# A minibinder against 5-formyltetrahydrofolate cyclo-ligase

This site on 5-formyltetrahydrofolate cyclo-ligase from Actinomycetota poses a problem of mixed chemistry. A few nonpolar side chains lie among acids and bases, spread over a helix and nearby loops, and a binder has to cover the former without burying the latter unpaired. Every change in binding described here, like every structure, comes from computation rather than experiment.

Target sequence: MRRAKRELRSRMRDDRAAIPEAARFQMASAAEERLLALPEVRNAGTVMAFSSFGSEISTKDIIARLLEIGRRVLLPYVDGRDLEAAEVTLEEPPRASGGGPAEPRRRTPVPPEAIDVVIVPGLAFDRSGFRLGYGGGHYDRFLRRLPDRSLRVGLAFHSQVVERVPRAPGDERLHLVVTDRETIDCRPVDS

Starting binder: SKEKLIKAVAKLDPEGFFLKRARELVEESENNPKKKEIIKEMIAAFDAKDEKKAYKLFKKLFQA

A model of the two together, with the target as the first chain:
């Protein structure tokens, strides 16, 4: 399990970093279009996104567009070992902090109960809604705090979709995975 | 000018969250006198180092 996850992380980091910069912009634009077309996103009052770091698919235009249309946008910050979500605005845009991803300027945590949609990063995703993160468990712990109505959406380049993500107890499942090429519905079919 | 607005946006938003949208709004403003006036006022506020006014005008530009 740990060895399989470690090996997949290494491969996926390398593959993501190798995507040409010019292609990244077009891919991010295509993924943005698919994400903003989702009824759950169009109807959401409060959306938690992430601020892209390193070779992650860019969320900058998604965040800007959500703010432009008047949505409440949250970004994560680390408080101890856990993530919290705080608001960002046009007047107080995210800023870099300590060499990591940009974070909210005001660290006033918003309760997870307020979040209608959460947009989640990762290194790999599969069609069953499992996600390979960076190894800290931060998003899995955060997702458990969300109400059942909150939609969990992975956002990635299509090349990050793999046949199977290695699974462990406590790994949280996503509802959708949106890429530059498709929207994958990972929700279970009724038995 | 277009370049001066883009430089102002880049300084107000160093992480670049709004830069692409600002470029689009400049292009959209060519036939929009209201947006042109907002852009002119924003550049003036930036030149005067009035950061609070520059942010207010930036928001107004998005909503116009």
């Amino acid at each position: 399990m740990r060895r399989a996850k470690r090996e997949l992380r290494s491969r996926m980091r390398d593959d993501r970093a190798a995507i040409p910069e010019a292609a990244r912009f077009q891919m991010a634009s295509a993924a943005e279009e698919r994400l903003l077309a989702l009824p759950e996103v169009r109807n959401a009052g409060t959306v938690m996104a992430f601020s892209s770091f390193g070779s992650e698919i860019s969320t900058k235009d998604i965040i800007a567009r959500l703010l432009e249309i008047g949505r409440r946008v949250l970004l994560p910050y680390v408080d101890g070992r856990d993530l919290e979500a705080a608001e960002v605005t046009l007047e107080e845009p995210p800023r870099a902090s300590g060499g990591g991803p940009a974070e909210p300027r005001r660290r006033t945590p918003v309760p997870p109960e307020a979040i209608d949609v959460v947009i989640v990063p990762g290194l790999a995703f599969d069609r069953s809604g499992f996600r390979l993160g960076y190894g800290g468990g931060h998003y899995d712990r955060f997702l458990r705090r969300l109400p059942d109505r909150s939609l969990r959406v992975g956002l990635a380049f299509h090349s990050q979709v793999v046949e199977r993500v290695p699974r462990a107890p406590g790994d949280e499942r996503l509802h959708l995975v949106v890429t530059d090429r498709e929207t994958i519905d990972c929700r279970p079919v009724d038995s | 000018s277009k370049e001066k607005l883009i430089k102002a946006v880049a300084k107000l938003d160093p992480e670049g969250f709004f830069l692409k949208r600002a470029r689009e709004l400049v292009e959209e403003s060519e036939n929009n006198p209201k947006k042109k006036e907002i852009i002119k006022e924003m550049i003036a506020a930036f030149d005067a180092k009035d950061e609070k006014k520059a942010y207010k005008l930036f928001k107004k530009l998005f909503q116009a």

The target's helix presents K60, D61, A64, R65 and E68, while its loops supply L90 through P93, R105 and R106. All substitutions are in the binder, and each variant is compared with the parent sequence, the best design up to that point.

## The turn between helices 1 and 2, and the end of helix 4

The first variant combines D13Y in helix 1, E15S in the following loop and F17Y in helix 2, and it is predicted to strengthen binding. Where D13 only grazes target P93, Y13 lies against target L67, L90 and P93. The pose shifts: position 15 gives up target K60, R95 and A96, and S15 joins the backbones of binder G16 and Y17 in hydrogen bonding to target D61. The ring at 17 leaves target K60, I63, P94 and A102 to lie along D61, A64, R65 and E68, with a hydrogen bond to E68.

An aspartate suits the free amides at the start of a helix, which may favor this pose, though no single substitution can take the credit. All three are carried forward.

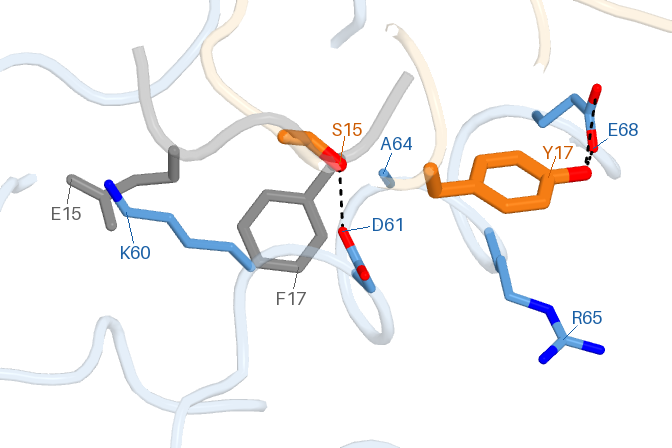
F17Y and E15S with target K60, D61, A64, R65 and E68, the old binder laid onto the new pose, with old side chains gray, new ones orange and target residues blue. Each close-up shows one of several predicted models, with close polar atoms joined by dashes; the text counts only contacts that most of the models share.

F62L, near the end of helix 4, comes out ahead in the prediction. In the shifted pose the phenylalanine hardly reaches target E68 and L90, whereas leucine settles against both, and binder Y13 gains a hydrogen bond to the backbone of target L90. Binder Q63 loses its contacts with target L67 and L90, but the smaller, branched side chain apparently fits well enough to compensate. L62 joins the parent sequence.

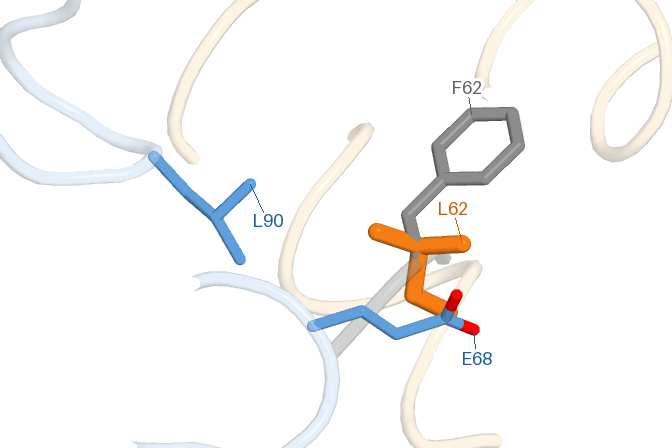
F62L with target E68 and L90.

In the loop, P14E is predicted to weaken binding greatly. Proline only brushes target K60, and glutamate forms a salt bridge with it, so the contacts do not explain the loss. The parent sequence is unchanged.

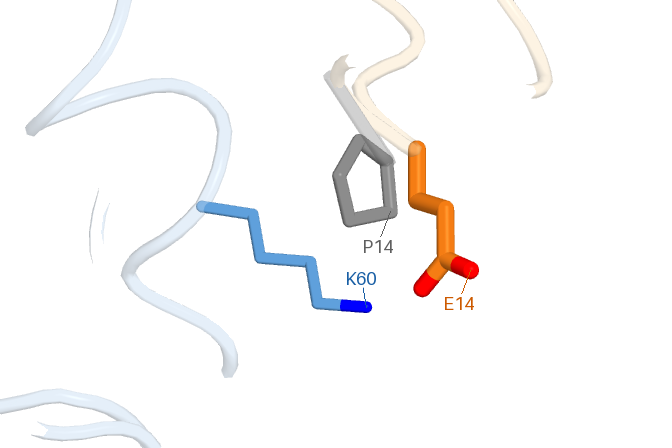
P14E with target K60.

## The aromatic face and its neighbors

Y13F and Y17I, together with Y55R in helix 4, are computed to be strongly unfavorable. F13 still covers target L90 and P93 but has no hydroxyl for the backbone hydrogen bond. The pose shifts, I17 moves to target K60 and P94, and binder positions 15 to 17 lose their hydrogen bonds to target D61, which pairs with binder K20 instead. R55 replaces a hydrogen bond to target R105 with a nearby like charge. The lost hydrogen bonds are a plausible cause, and the set is discarded.

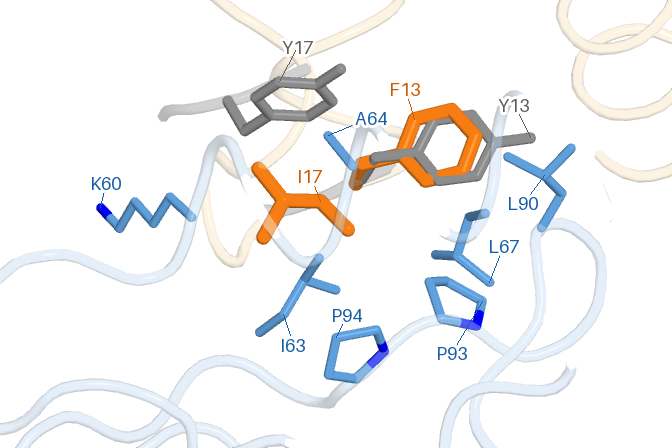
Y17I and Y13F with target K60, I63, A64, L67, L90, P93 and P94, the old binder laid onto the new pose.

A variant carrying Y13N, Y17L and the helix 2 substitution R21Q falls far behind in the prediction. It cannot be placed reliably on the target, so its contacts are unknown. It removes both tyrosine rings and the charge that pairs with target E68, any of which could matter, and it is dropped.

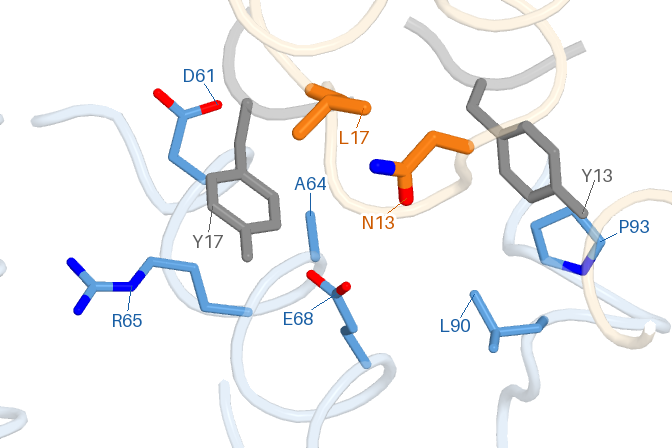
Y17L and Y13N with target D61, A64, R65, E68, L90 and P93, the variant laid onto the parent's pose.

F18L, in helix 2, is predicted to destabilize the complex severely. Phenylalanine spans target A64 and L90, linking the helix and loop halves of the site, while leucine reaches only A64. Elsewhere, binder P14 gains contact with target K60 and binder Y55 draws away from target R105. The ring's reach is probably what counts, and F18 stays.

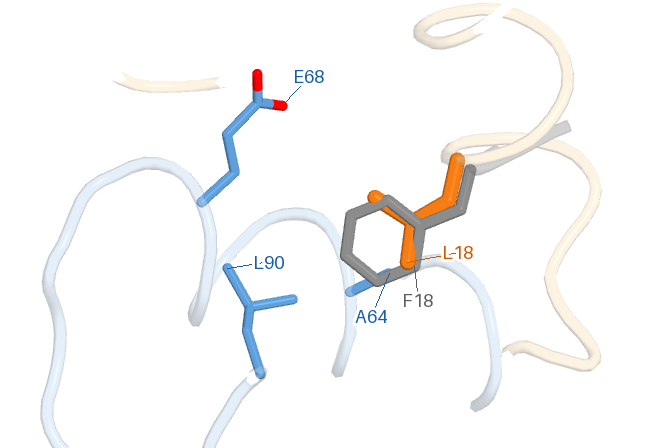
F18L with target A64, E68 and L90.

Y55R on its own leaves predicted binding about the same. Both side chains rest against target E91 and P93, but arginine trades the hydrogen bond to target R105 for a like charge beside it. This edge seems tolerant, perhaps because water screens the charges. The parent sequence keeps its tyrosine.

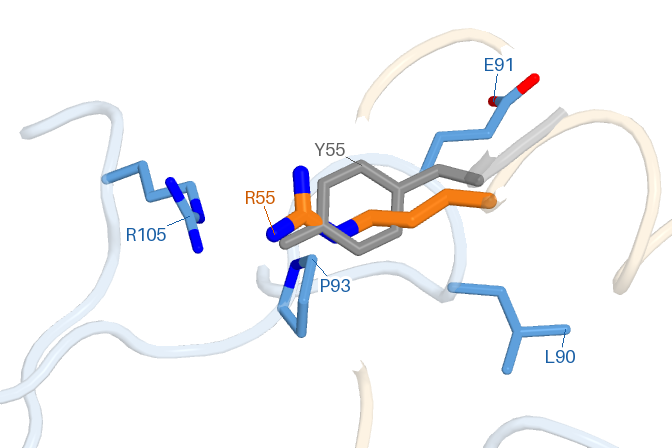
Y55R with target L90, E91, P93 and R105.

## The end of helix 1 and the charged contacts

The helix 1 substitution L12E is computed to be highly unfavorable. Leucine makes only glancing contact with target P93, yet the variant has no dependable pose. A charge here might disturb the binder's own packing, though the contacts cannot show this. It is not kept.

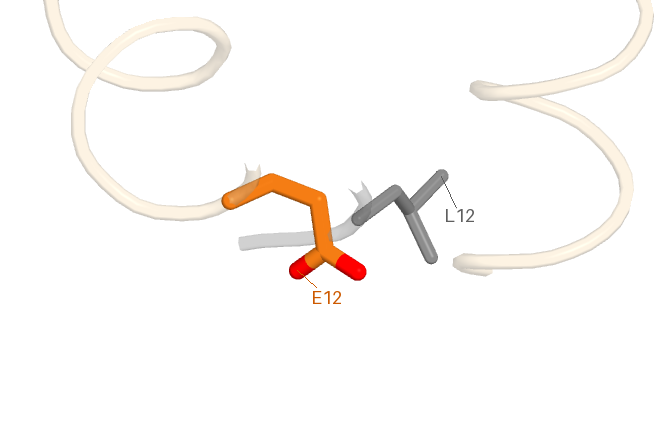
L12E, with no target residue close enough to be drawn.

With R21M, predicted binding weakens sharply. Arginine lies against target E68 and forms a salt bridge with it, whereas the methionine variant has no well-defined placement. Methionine retains much of the length but none of the charge, which suggests that the ion pair matters. R21 is retained.

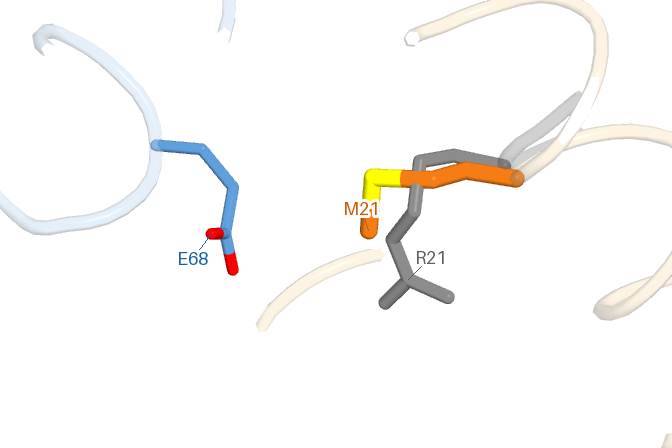
R21M with target E68.

Y13D, Y17K and Y55R together come out far behind in the prediction. Three hydrogen-bonding rings become charged side chains, and the pose is left uncertain. Since Y55R alone changes little, suspicion falls on positions 13 and 17, where charges are poor replacements for rings over target L90, P93 and A64. The parent sequence stands.

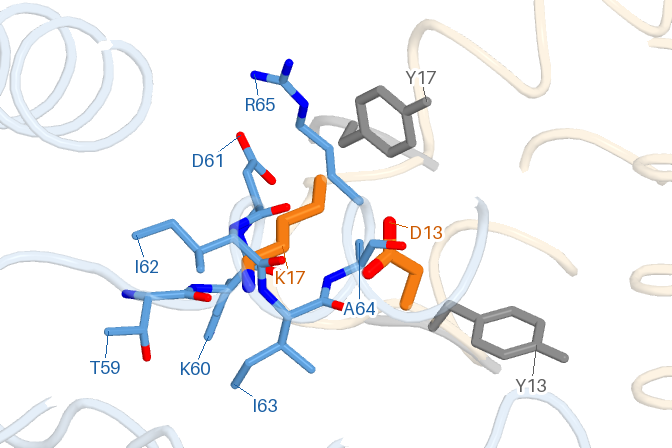
Y17K and Y13D with target T59 through R65, the variant laid onto the parent's pose.

Combining L12N, S15A and F18L is predicted to destabilize the complex greatly. No trustworthy pose emerges. Alanine lacks the hydroxyl that serine can offer target D61, and asparagine makes position 12 polar, but F18L is already very costly alone, so the other two cannot be judged. None is adopted.

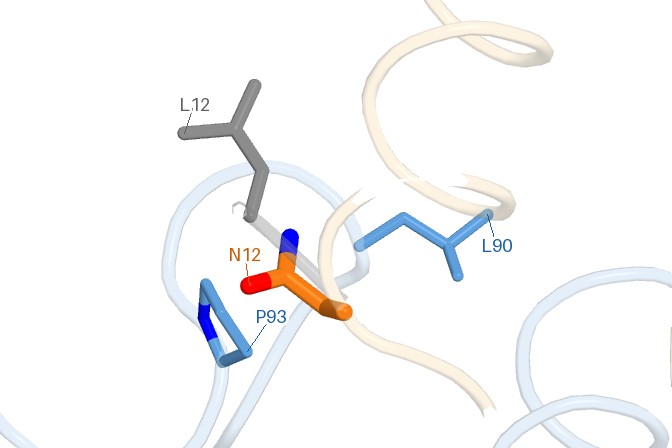
L12N with target L90 and P93.

Combining L12V, P14E and Y55R is predicted to stabilize the complex. V12, like leucine, just skims target P93. E14 now lies against target K60 as well as forming the salt bridge. R55 loses tyrosine's hydrogen bond to target R105 but makes one to the backbone of target E91. Binder F18 also reaches target E68, while binder R55 and K52 sit near the like charges of target R105 and R106.

Alone, P14E is strongly unfavorable in the prediction and Y55R is neutral, and L12V is not tested separately. The benefit therefore seems to depend on context, perhaps with the smaller valine letting its neighbors settle differently. All three pass into the parent sequence.

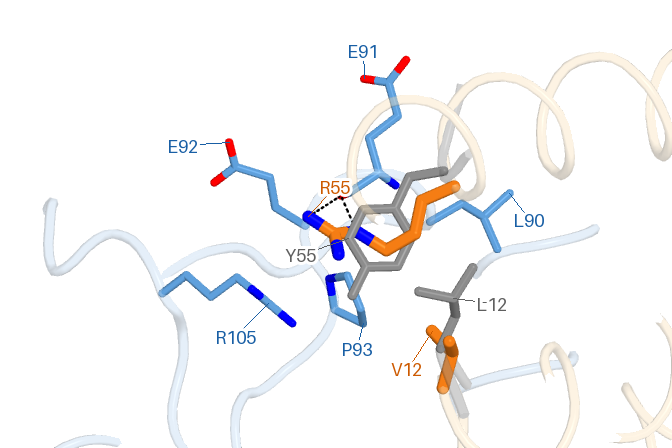
Y55R and L12V with target L90, E91, E92, P93 and R105.

## Along helices 1 and 2

K20R, in helix 2, is computed to be very unfavorable. Lysine has no persistent partner on the target, and arginine only grazes target D61. These contacts do not account for so large an effect, and K20 remains.

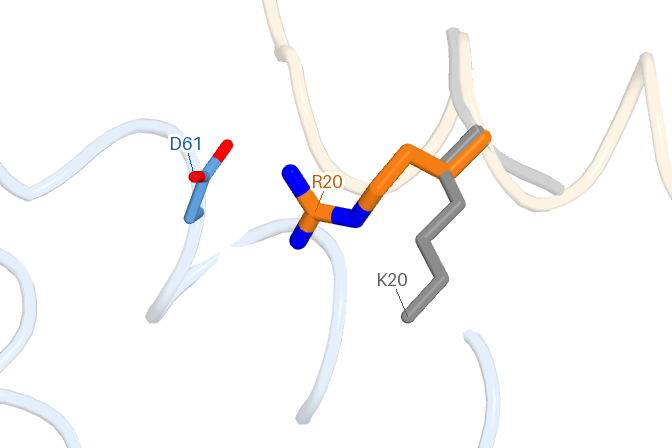
K20R with target D61.

Y13L is predicted to weaken binding by a wide margin. Tyrosine covers target L90 and P93 and hydrogen bonds to the L90 backbone, while the leucine variant cannot be positioned with confidence. Hydrophobicity alone appears insufficient, although the roles of ring and hydroxyl are not separated. Y13 is kept.

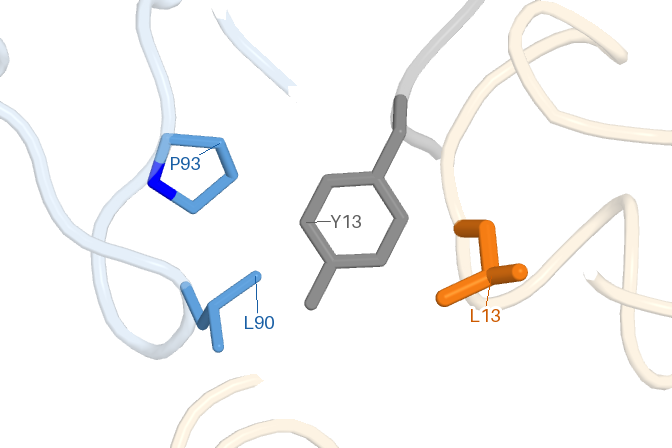
Y13L with target L90 and P93, the variant laid onto the parent's pose.

Farther along helix 2, V26I comes out behind in the prediction. Neither side chain holds a steady contact with the target, but binder F18 loses touch with target E68. The extra methylene may act indirectly through the packing of the binder's helices. Valine stays.

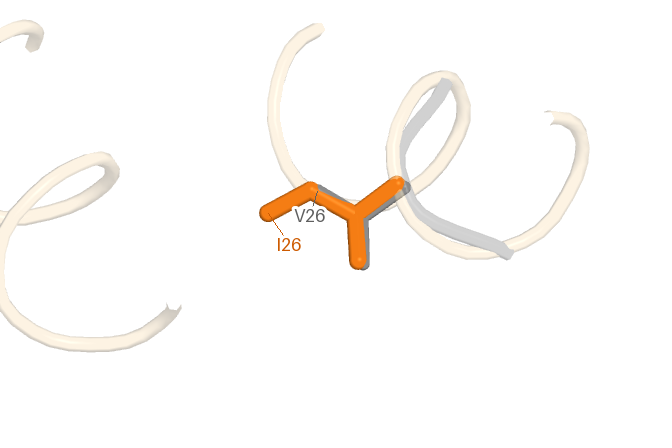
V26I, with no target residue near enough to be shown.

## What the site asks of a binder

The best design carries L12V, D13Y, P14E, E15S, F17Y, Y55R and F62L. It comes out far ahead of the start in the prediction, with a confidently modelled interface.

Final binder: SKEKLIKAVAKVYESGYFLKRARELVEESENNPKKKEIIKEMIAAFDAKDEKKARKLFKKLLQA

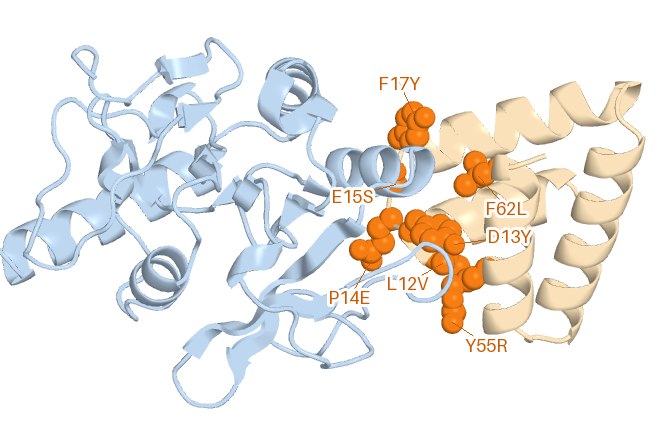
The whole final complex, with the target pale blue, the binder pale orange and side chains that differ from the start as orange spheres.

The predictions favor an aromatic center on the binder: tyrosine at 13 over target L90 and P93, tyrosine at 17 along the target helix to E68, and phenylalanine at 18 bridging target A64 and L90, with leucine at 62 alongside. Around it they favor matched polar groups, with binder S15 and the start of helix 2 meeting target D61, and binder R21 pairing with target E68. Binder R55, K56 and K59 gather around target E91. Glutamate at 14 and arginine at 55 come out ahead only in combination with each other and with valine at 12.

The predictions argue against leucine at 13 or 18, an acid at 12, loss of the charge at 21, and even the conservative K20R and V26I. They also show that a new salt bridge is not in itself a reason to expect tighter binding at this site.